User: The target is a DUF1870 family protein from Mobiluncus mulieris, possibly a single domain of it, and the binder is a nanobody.

Target sequence: MTPLEFQAIRQIIGYSVKELADYLGANPSSITRWSSEETPIPTRIETATNTLLQKFIAGVAVAAAGRLPVATTAIEYEPLAEKISAQLGFPVPWFTYRALIGAGMLRLVSAAPIF

Starting nanobody: QVQLVESGGGLVQAGGSLRLSCAASGRTDITYVTGWFRQAPGKEREFVAAIREDDDSTYYADSVKGRFTISRDNAKNTVYLQMNSLKPEDTAVYYCAASLVGLSDLRKSYLYDYWGQGTQVTVSS

Predicted structure:
Amino acid sequence: MTPLEFQAIRQIIGYSVKELADYLGANPSSITRWSSEETPIPTRIETATNTLLQKFIAGVAVAAAGRLPVATTAIEYEPLAEKISAQLGFPVPWFTYRALIGAGMLRLVSAAPIF
Amino acid sequence: QVQLVESGGGLVQAGGSLRLSCAASGRTDITYVTGWFRQAPGKEREFVAAIREDDDSTYYADSVKGRFTISRDNAKNTVYLQMNSLKPEDTAVYYCAASLVGLSDLRKSYLYDYWGQGTQVTVSS
């Protein structure tokens, strides 16, 4: 996994540096170094990041099928976050929920899988 | 990927002790957290305890604090749950689980990627 790929995965999923650091059990400074510096990405981090991406991709299919609870604002989403995270098998903050909806719409207008 | 095998369950009288073991095999170099969950008949699976691989930090459900101790043997890829002062309400199937991920809420079963098949613990009065 390249630094560009690591950064792109975080941005596609809609995680902040802090949210990804919390997920991976790493310091936020490590996220920054793996994304933009020639610091090797540890095997555990690479595997966990790829696993997170696969969970996100599965979540996109759920969104495309109309199987996610509907929320139009962050306030409406807040009480749903735990239920949706449990449904999808990873933490889904507001920006990640919006990324799932957007990628779900892209999948519906395209014949090919997003990733 | 990672396989987990629980052992050490059984029948014990209230006030007694048991030690559960969780032996990990396969790609154990990628796990970050090992935890114990339990499920009593007709109840939801609940968090019991967890240990982090990097610093051996431990976490416990309030219902088991002071009675249960989680520990890890680095050389054997094995995590232990020492259960003391057992009560009838501790009766459950105990599951070992492992996670690739770190500081999100360790009590959330959906964060654990690998699961054992469980070992029965029965505490008689």

What does the site look like?

Advisor: It spans helical residues around Tyr23, Arg44 to Lys55 and Glu82 to Ala86, plus loop residues Gly25 and Gly89 to Pro91. The binder's CDR1 meets target Arg44 and Thr47. CDR3 supplies the rest, including Val101 against target Tyr23, Tyr110 against the 85–90 stretch, and salt bridges from Lys108 and Asp113 to target Glu82 and Lys55.

Numbering is sequential along each chain rather than by an antibody scheme. All structures and outcomes here are computed, not measured.

User: What does L103F+Y110H do to the starting binder?

Advisor: It ranks worse and is dropped. Leu103 only grazes target Asp22 and Tyr23, while Tyr110 lies against target Ser85, Ala86, Gly89 and Phe90. The variant has no reliable pose. Histidine may be too small and polar for that patch, but the two mutations cannot be separated.

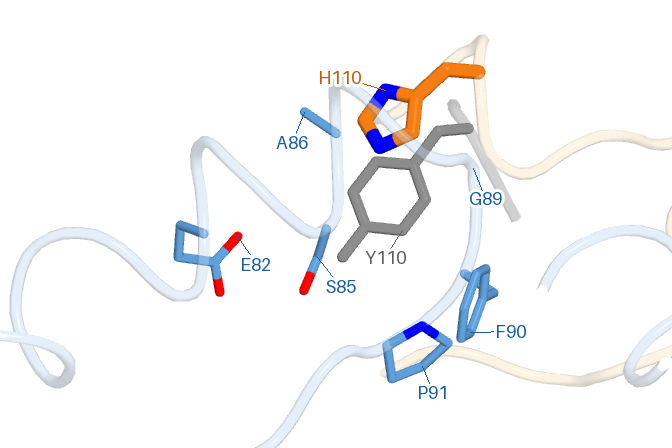
Y110H near target Ser85, Ala86 and Phe90, with the old side chain gray, the new one orange and target residues blue. The close-ups each come from a single predicted structure, whose polar contacts are dashed; the discussion ignores those that don't recur across predictions.

User: And T31L+D105Y?

Advisor: Predicted affinity rises sharply, making this the best design so far and the base for further mutations. Neither original residue has a stable contact. Now Leu31 brushes target Arg44, and Tyr105 in CDR3 packs against target Tyr23 and Pro91. Binder Ile30 also gains target Arg44, and Leu111 gains target Phe90. An aromatic ring suits tyrosine and proline neighbors, so Tyr105 plausibly contributes, though it is not tested alone.

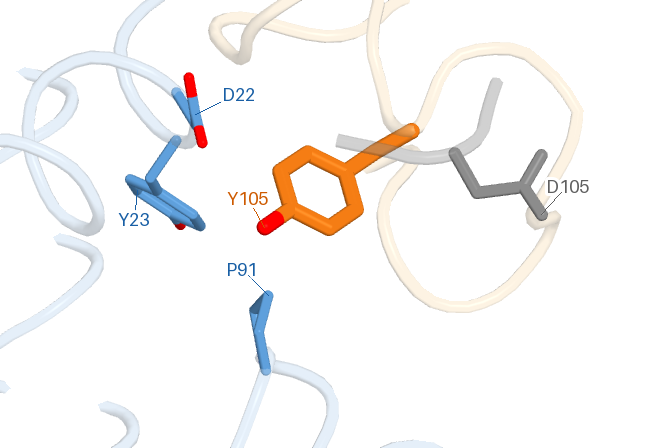
D105Y with target Asp22, Tyr23 and Pro91.

User: How about L100F+Y105L?

Advisor: The pair is predicted to diminish binding and is not kept. Phe100 preserves leucine's backbone hydrogen bond to target Arg44 and its contact with Ala48, but trades Thr47 for Thr51. Leu105 still meets target Tyr23 and Pro91. With such similar contacts, the cause is unclear.

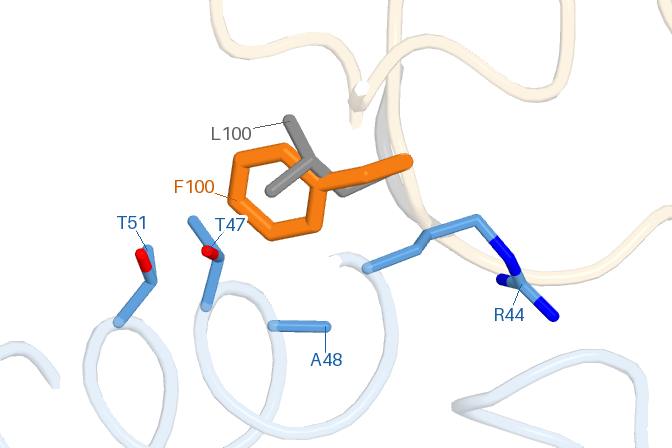
L100F with target Arg44, Thr47, Ala48 and Thr51.

User: What happens with Y32Q+L100N+D113W?

Advisor: It ranks far worse. The mutations remove the Tyr32 ring from target Gly25 and Arg44, the Leu100 side chain from target Thr47 and Ala48, and the charge that pairs with target Lys55. No dependable pose emerges, and any of these losses could be responsible.

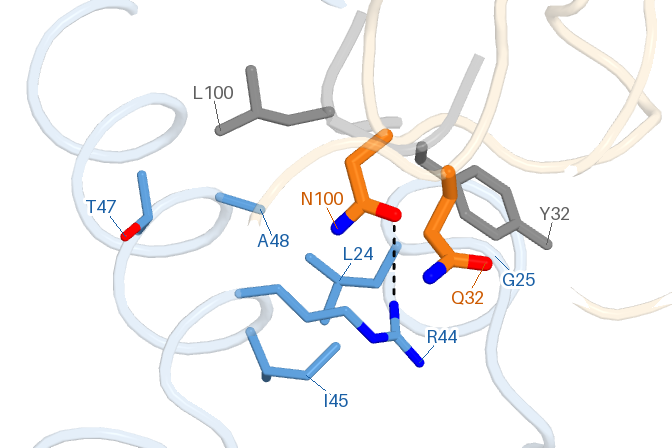
L100N and Y32Q near target Gly25, Arg44, Thr47 and Ala48.

User: And V33L+D54S+L111I?

Advisor: This variant ranks better and becomes the best design so far. Positions 33 in CDR1 and 54 in CDR2 have no lasting target contact before or after. Ile111 gives up leucine's packing on target Phe90 and Pro91, while binder Tyr110 gains Pro91 and Lys108 settles against target Glu82. CDR3 may sit more comfortably, but no single mutation can be credited.

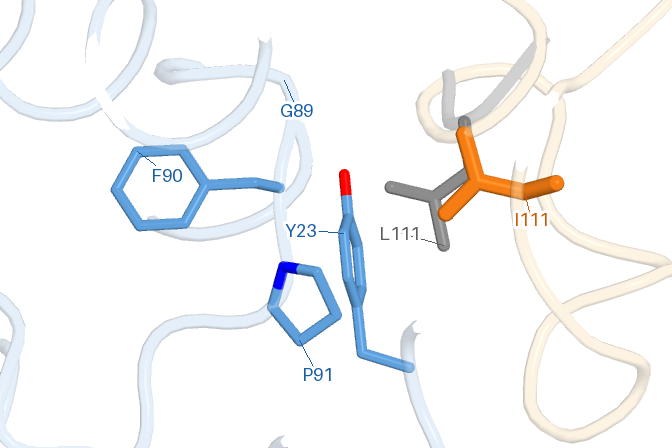
L111I with target Tyr23, Phe90 and Pro91.

User: What does S104P do?

Advisor: Predicted affinity falls, so serine stays. Ser104 only skims target Asp22, whereas proline packs against it. Proline, however, stiffens the loop and has neither a backbone NH nor a hydroxyl to offer a carboxylate, which may outweigh the closer contact.

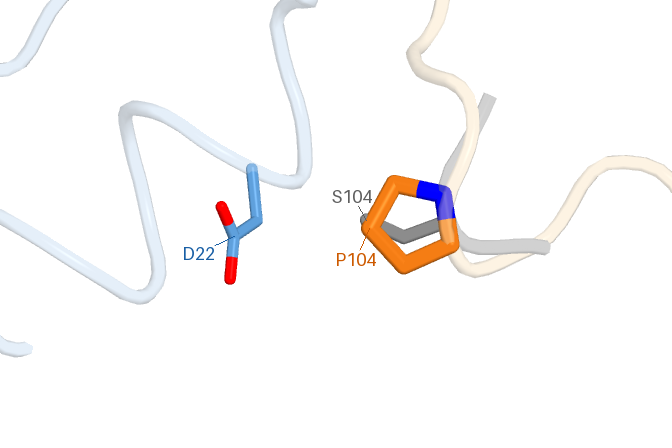
S104P beside target Asp22.

User: And K108R?

Advisor: The ranking is about the same, and lysine stays. Both side chains lie against target Glu82 and form a salt bridge with it, so either positive residue appears to serve.

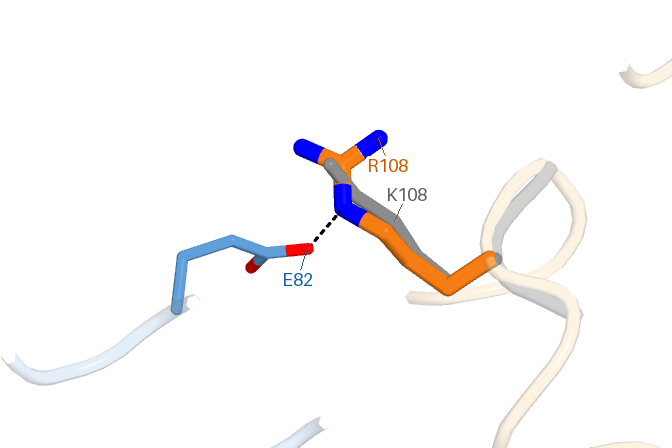
K108R beside target Glu82.

User: How does Y32E+G102D+Y110P fare?

Advisor: It is predicted to diminish binding greatly. In the best design so far, Tyr32 rests on target Arg44, Gly102 makes a backbone hydrogen bond with target Tyr23, and Tyr110 covers the patch from target Ser85 to Pro91. The variant cannot be placed with confidence. Losing both rings and crowding a close backbone approach are all possible causes.

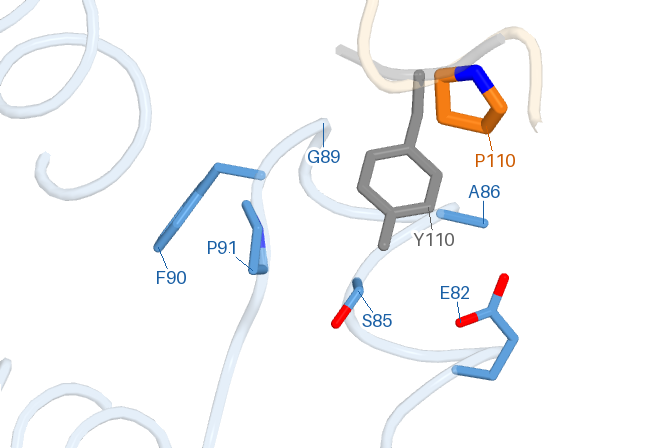
Y110P, laid onto the earlier design's pose, near target Ser85, Phe90 and Pro91.

User: What about R27Q+Y110F?

Advisor: Predicted affinity holds roughly steady, and the pair is not adopted. Position 27 in CDR1 just grazes target Thr43 either way. Phe110 keeps all of tyrosine's packing partners, although binder Lys108 no longer packs against target Glu82. This suggests that the ring at 110 matters more than its hydroxyl.

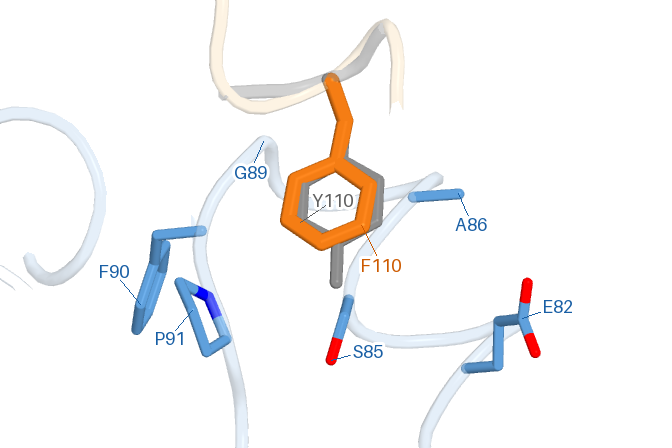
Y110F with target Glu82, Ser85, Phe90 and Pro91.

User: And L103G?

Advisor: It is predicted to boost binding greatly and becomes the best design so far. Leu103 has no stable contact, but Gly103 forms a backbone-to-backbone hydrogen bond with target Asp22. Binder Ser104 also bonds to Asp22, Val101 gains target Leu24, and Tyr32 packs against target Gly25. Glycine's small size and backbone freedom probably let CDR3 lie closer to this stretch.

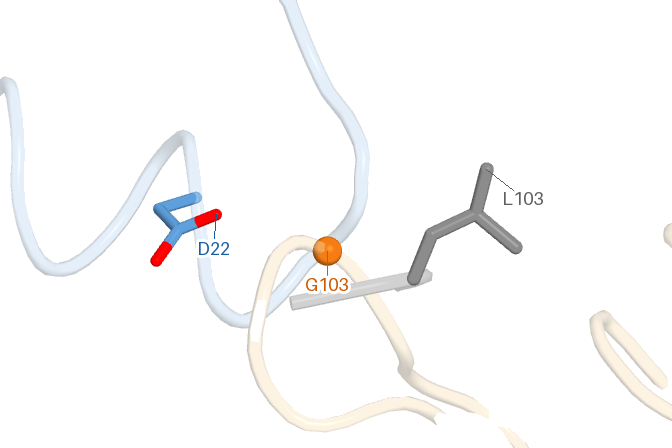
L103G beside target Asp22.

User: What comes of Y110N+D113G?

Advisor: The variant ranks far worse and yields no trustworthy pose. Asparagine replaces the ring covering target Ser85 to Pro91 with a short polar group, and glycine cannot form the salt bridge to target Lys55. Their separate costs are unknown.

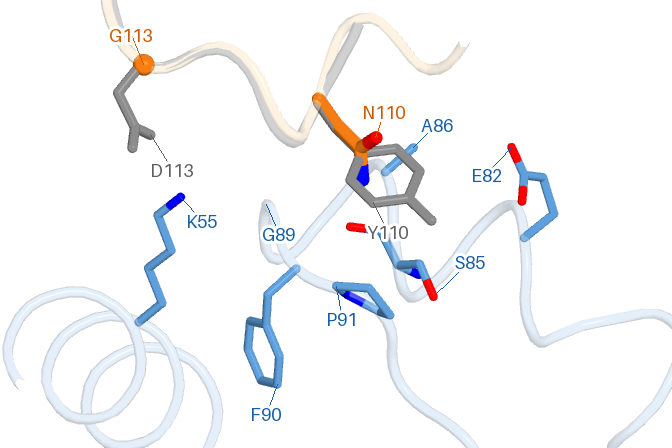
Y110N and D113G, laid onto the earlier design's pose, near target Lys55, Ser85 and Phe90.

User: And Y110E alone?

Advisor: Predicted affinity falls steeply. Glu110 still reaches target Ser85, Ala86 and Gly89 but loses Phe90 and Pro91, and binder Lys108 stops packing against target Glu82. A carboxylate is probably a poor substitute for a ring on this largely nonpolar patch, especially with Glu82 nearby.

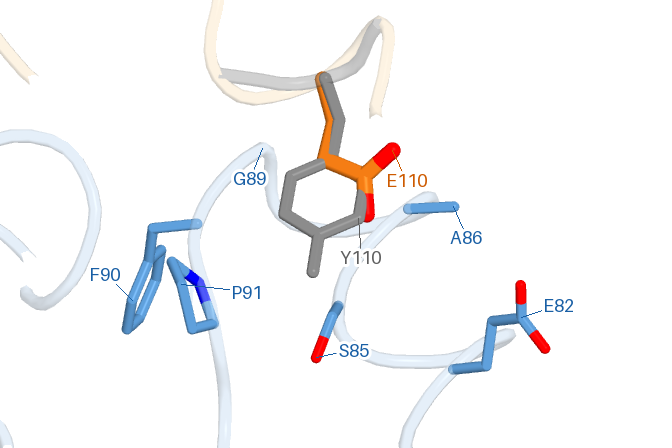
Y110E with target Glu82, Ser85, Phe90 and Pro91.

User: How about Y32L+G102E+Y110T?

Advisor: It ranks far worse, with no reliable pose. Leucine cannot make the hydrogen bond from Tyr32 to the backbone of target Gly25. Glutamate adds bulk and charge where Gly102 bonds to target Tyr23, and threonine is probably too short to cover the Tyr110 patch. The blame cannot be divided.

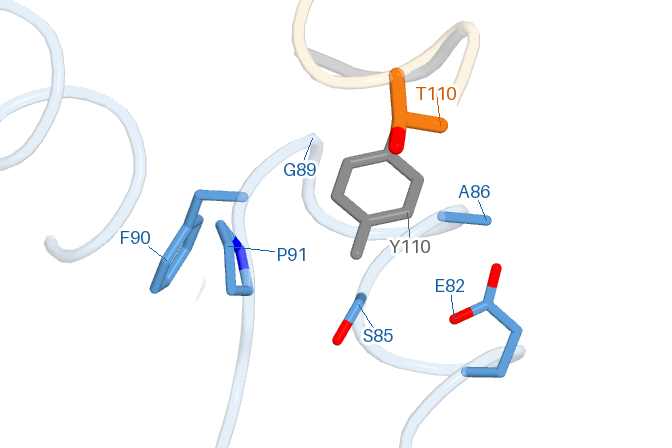
Y110T, laid onto the earlier design's pose, near target Ser85, Phe90 and Pro91.

User: What does L31W+G103H+Y105M do?

Advisor: These are predicted to diminish binding substantially. Trp31 loses leucine's light touch on target Arg44. His103 merely brushes target Asp22 and Tyr23, without glycine's backbone bond, and Met105 keeps target Pro91 but loses Tyr23. The loosened hold around Asp22 and Tyr23 is a likely cause.

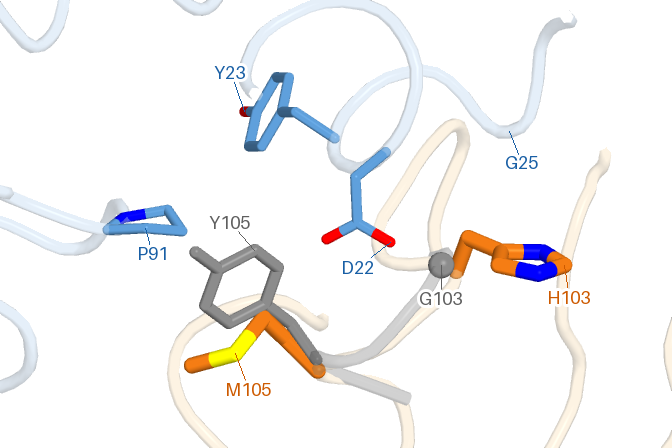
G103H and Y105M with target Asp22, Tyr23 and Pro91.

User: And R27L?

Advisor: The ranking hardly moves, so arginine stays. Arg27 only skims target Thr43 and Thr47, and leucine makes no lasting contact. As glutamine also suggests, this edge position seems to contribute little.

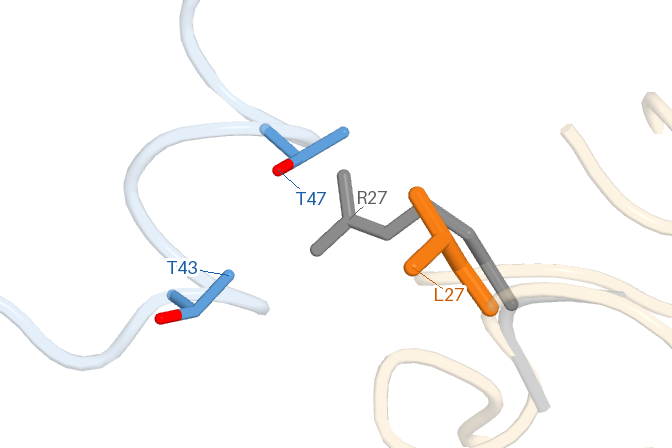
R27L near target Thr43 and Thr47.

User: What about L106R?

Advisor: Predicted affinity is essentially unchanged, and leucine stays. Neither residue at this CDR3 position has a stable target contact. The backbone bond from binder Gly103 to target Asp22 disappears without a clear cost, so that bond alone probably does not explain glycine's advantage.

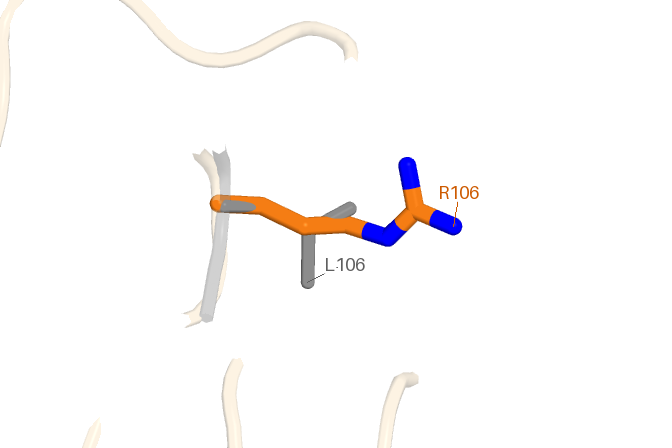
L106R, with no target residue close enough to draw.

User: How does I30W+K108R+Y110M fare?

Advisor: It ranks far worse. Position 30 shifts from target Arg44 to Thr43 and Thr47, while binder Leu100 picks up Arg44. Arg108 keeps the salt bridge to target Glu82, and Met110 touches the same residues as tyrosine. The contacts do not explain the drop. Since K108R alone is neutral in an earlier design, suspicion falls on the bulky tryptophan or the missing ring at 110.

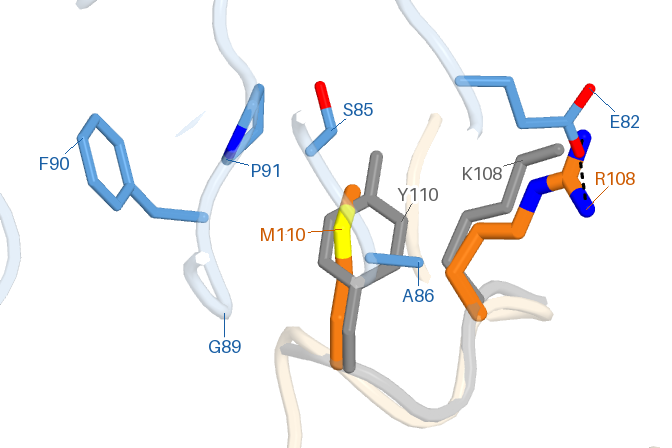
Y110M and K108R with target Glu82, Ser85, Phe90 and Pro91.

User: And G103L+I111L?

Advisor: Predicted affinity falls sharply with these starting residues restored. Leu111 packs against target Phe90 and Pro91, where isoleucine only grazes Tyr23 and Pro91, and binder Ile30 gains target Thr43. But Leu103 loses the backbone bond to target Asp22, binder Ser104 loses its bonds there too, and Val101 leaves target Leu24. This largely undoes the contacts gained with L103G, pointing to position 103 as the likelier cause.

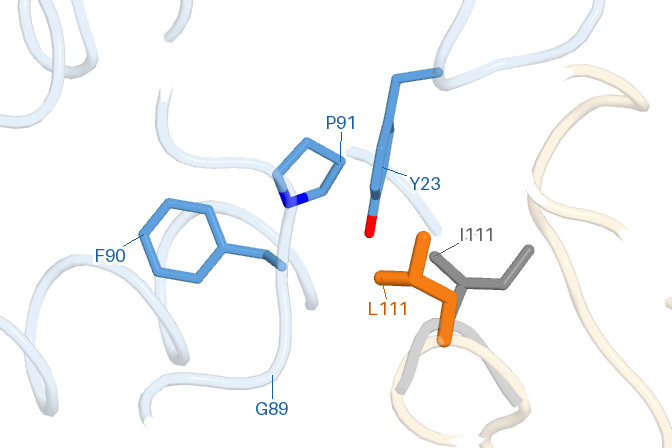
I111L with target Tyr23, Phe90 and Pro91.

User: Which design is best overall?

Advisor: The one carrying T31L+V33L+D54S+L103G+D105Y+L111I. It ranks far better than the start and has a confidently predicted interface.

Its sequence: QVQLVESGGGLVQAGGSLRLSCAASGRTDILYLTGWFRQAPGKEREFVAAIRESDDSTYYADSVKGRFTISRDNAKNTVYLQMNSLKPEDTAVYYCAASLVGGSYLRKSYIYDYWGQGTQVTVSS

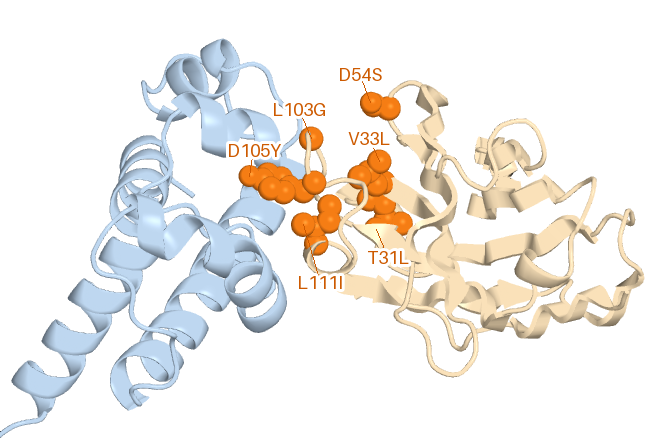
The whole final complex, with the target pale blue, the binder pale orange and side chains that differ from the start as orange spheres.

User: What does this target want from a binder?

Advisor: The predictions favor a CDR3 lying close along target Asp22 to Leu24, with Val101 for packing, glycines at 102 and 103, and Ser104 for hydrogen bonds. They also favor aromatic rings: Tyr105 against target Tyr23 and Pro91, and tyrosine or phenylalanine at 110 over target Ser85 to Pro91. Single mutations give the firmest support at 103, 104 and 110.

Lysine or arginine at 108 suits target Glu82. The best design also keeps Asp113 for target Lys55, Leu100 for target Thr47 and Ala48, and Ile30 and Tyr32 around target Arg44, although these, like Gly102, are only changed in combinations. Positions 27 and 106 appear tolerant.

The predictions argue against bulk at 103, proline at 104, and a negative or small polar side chain at 110.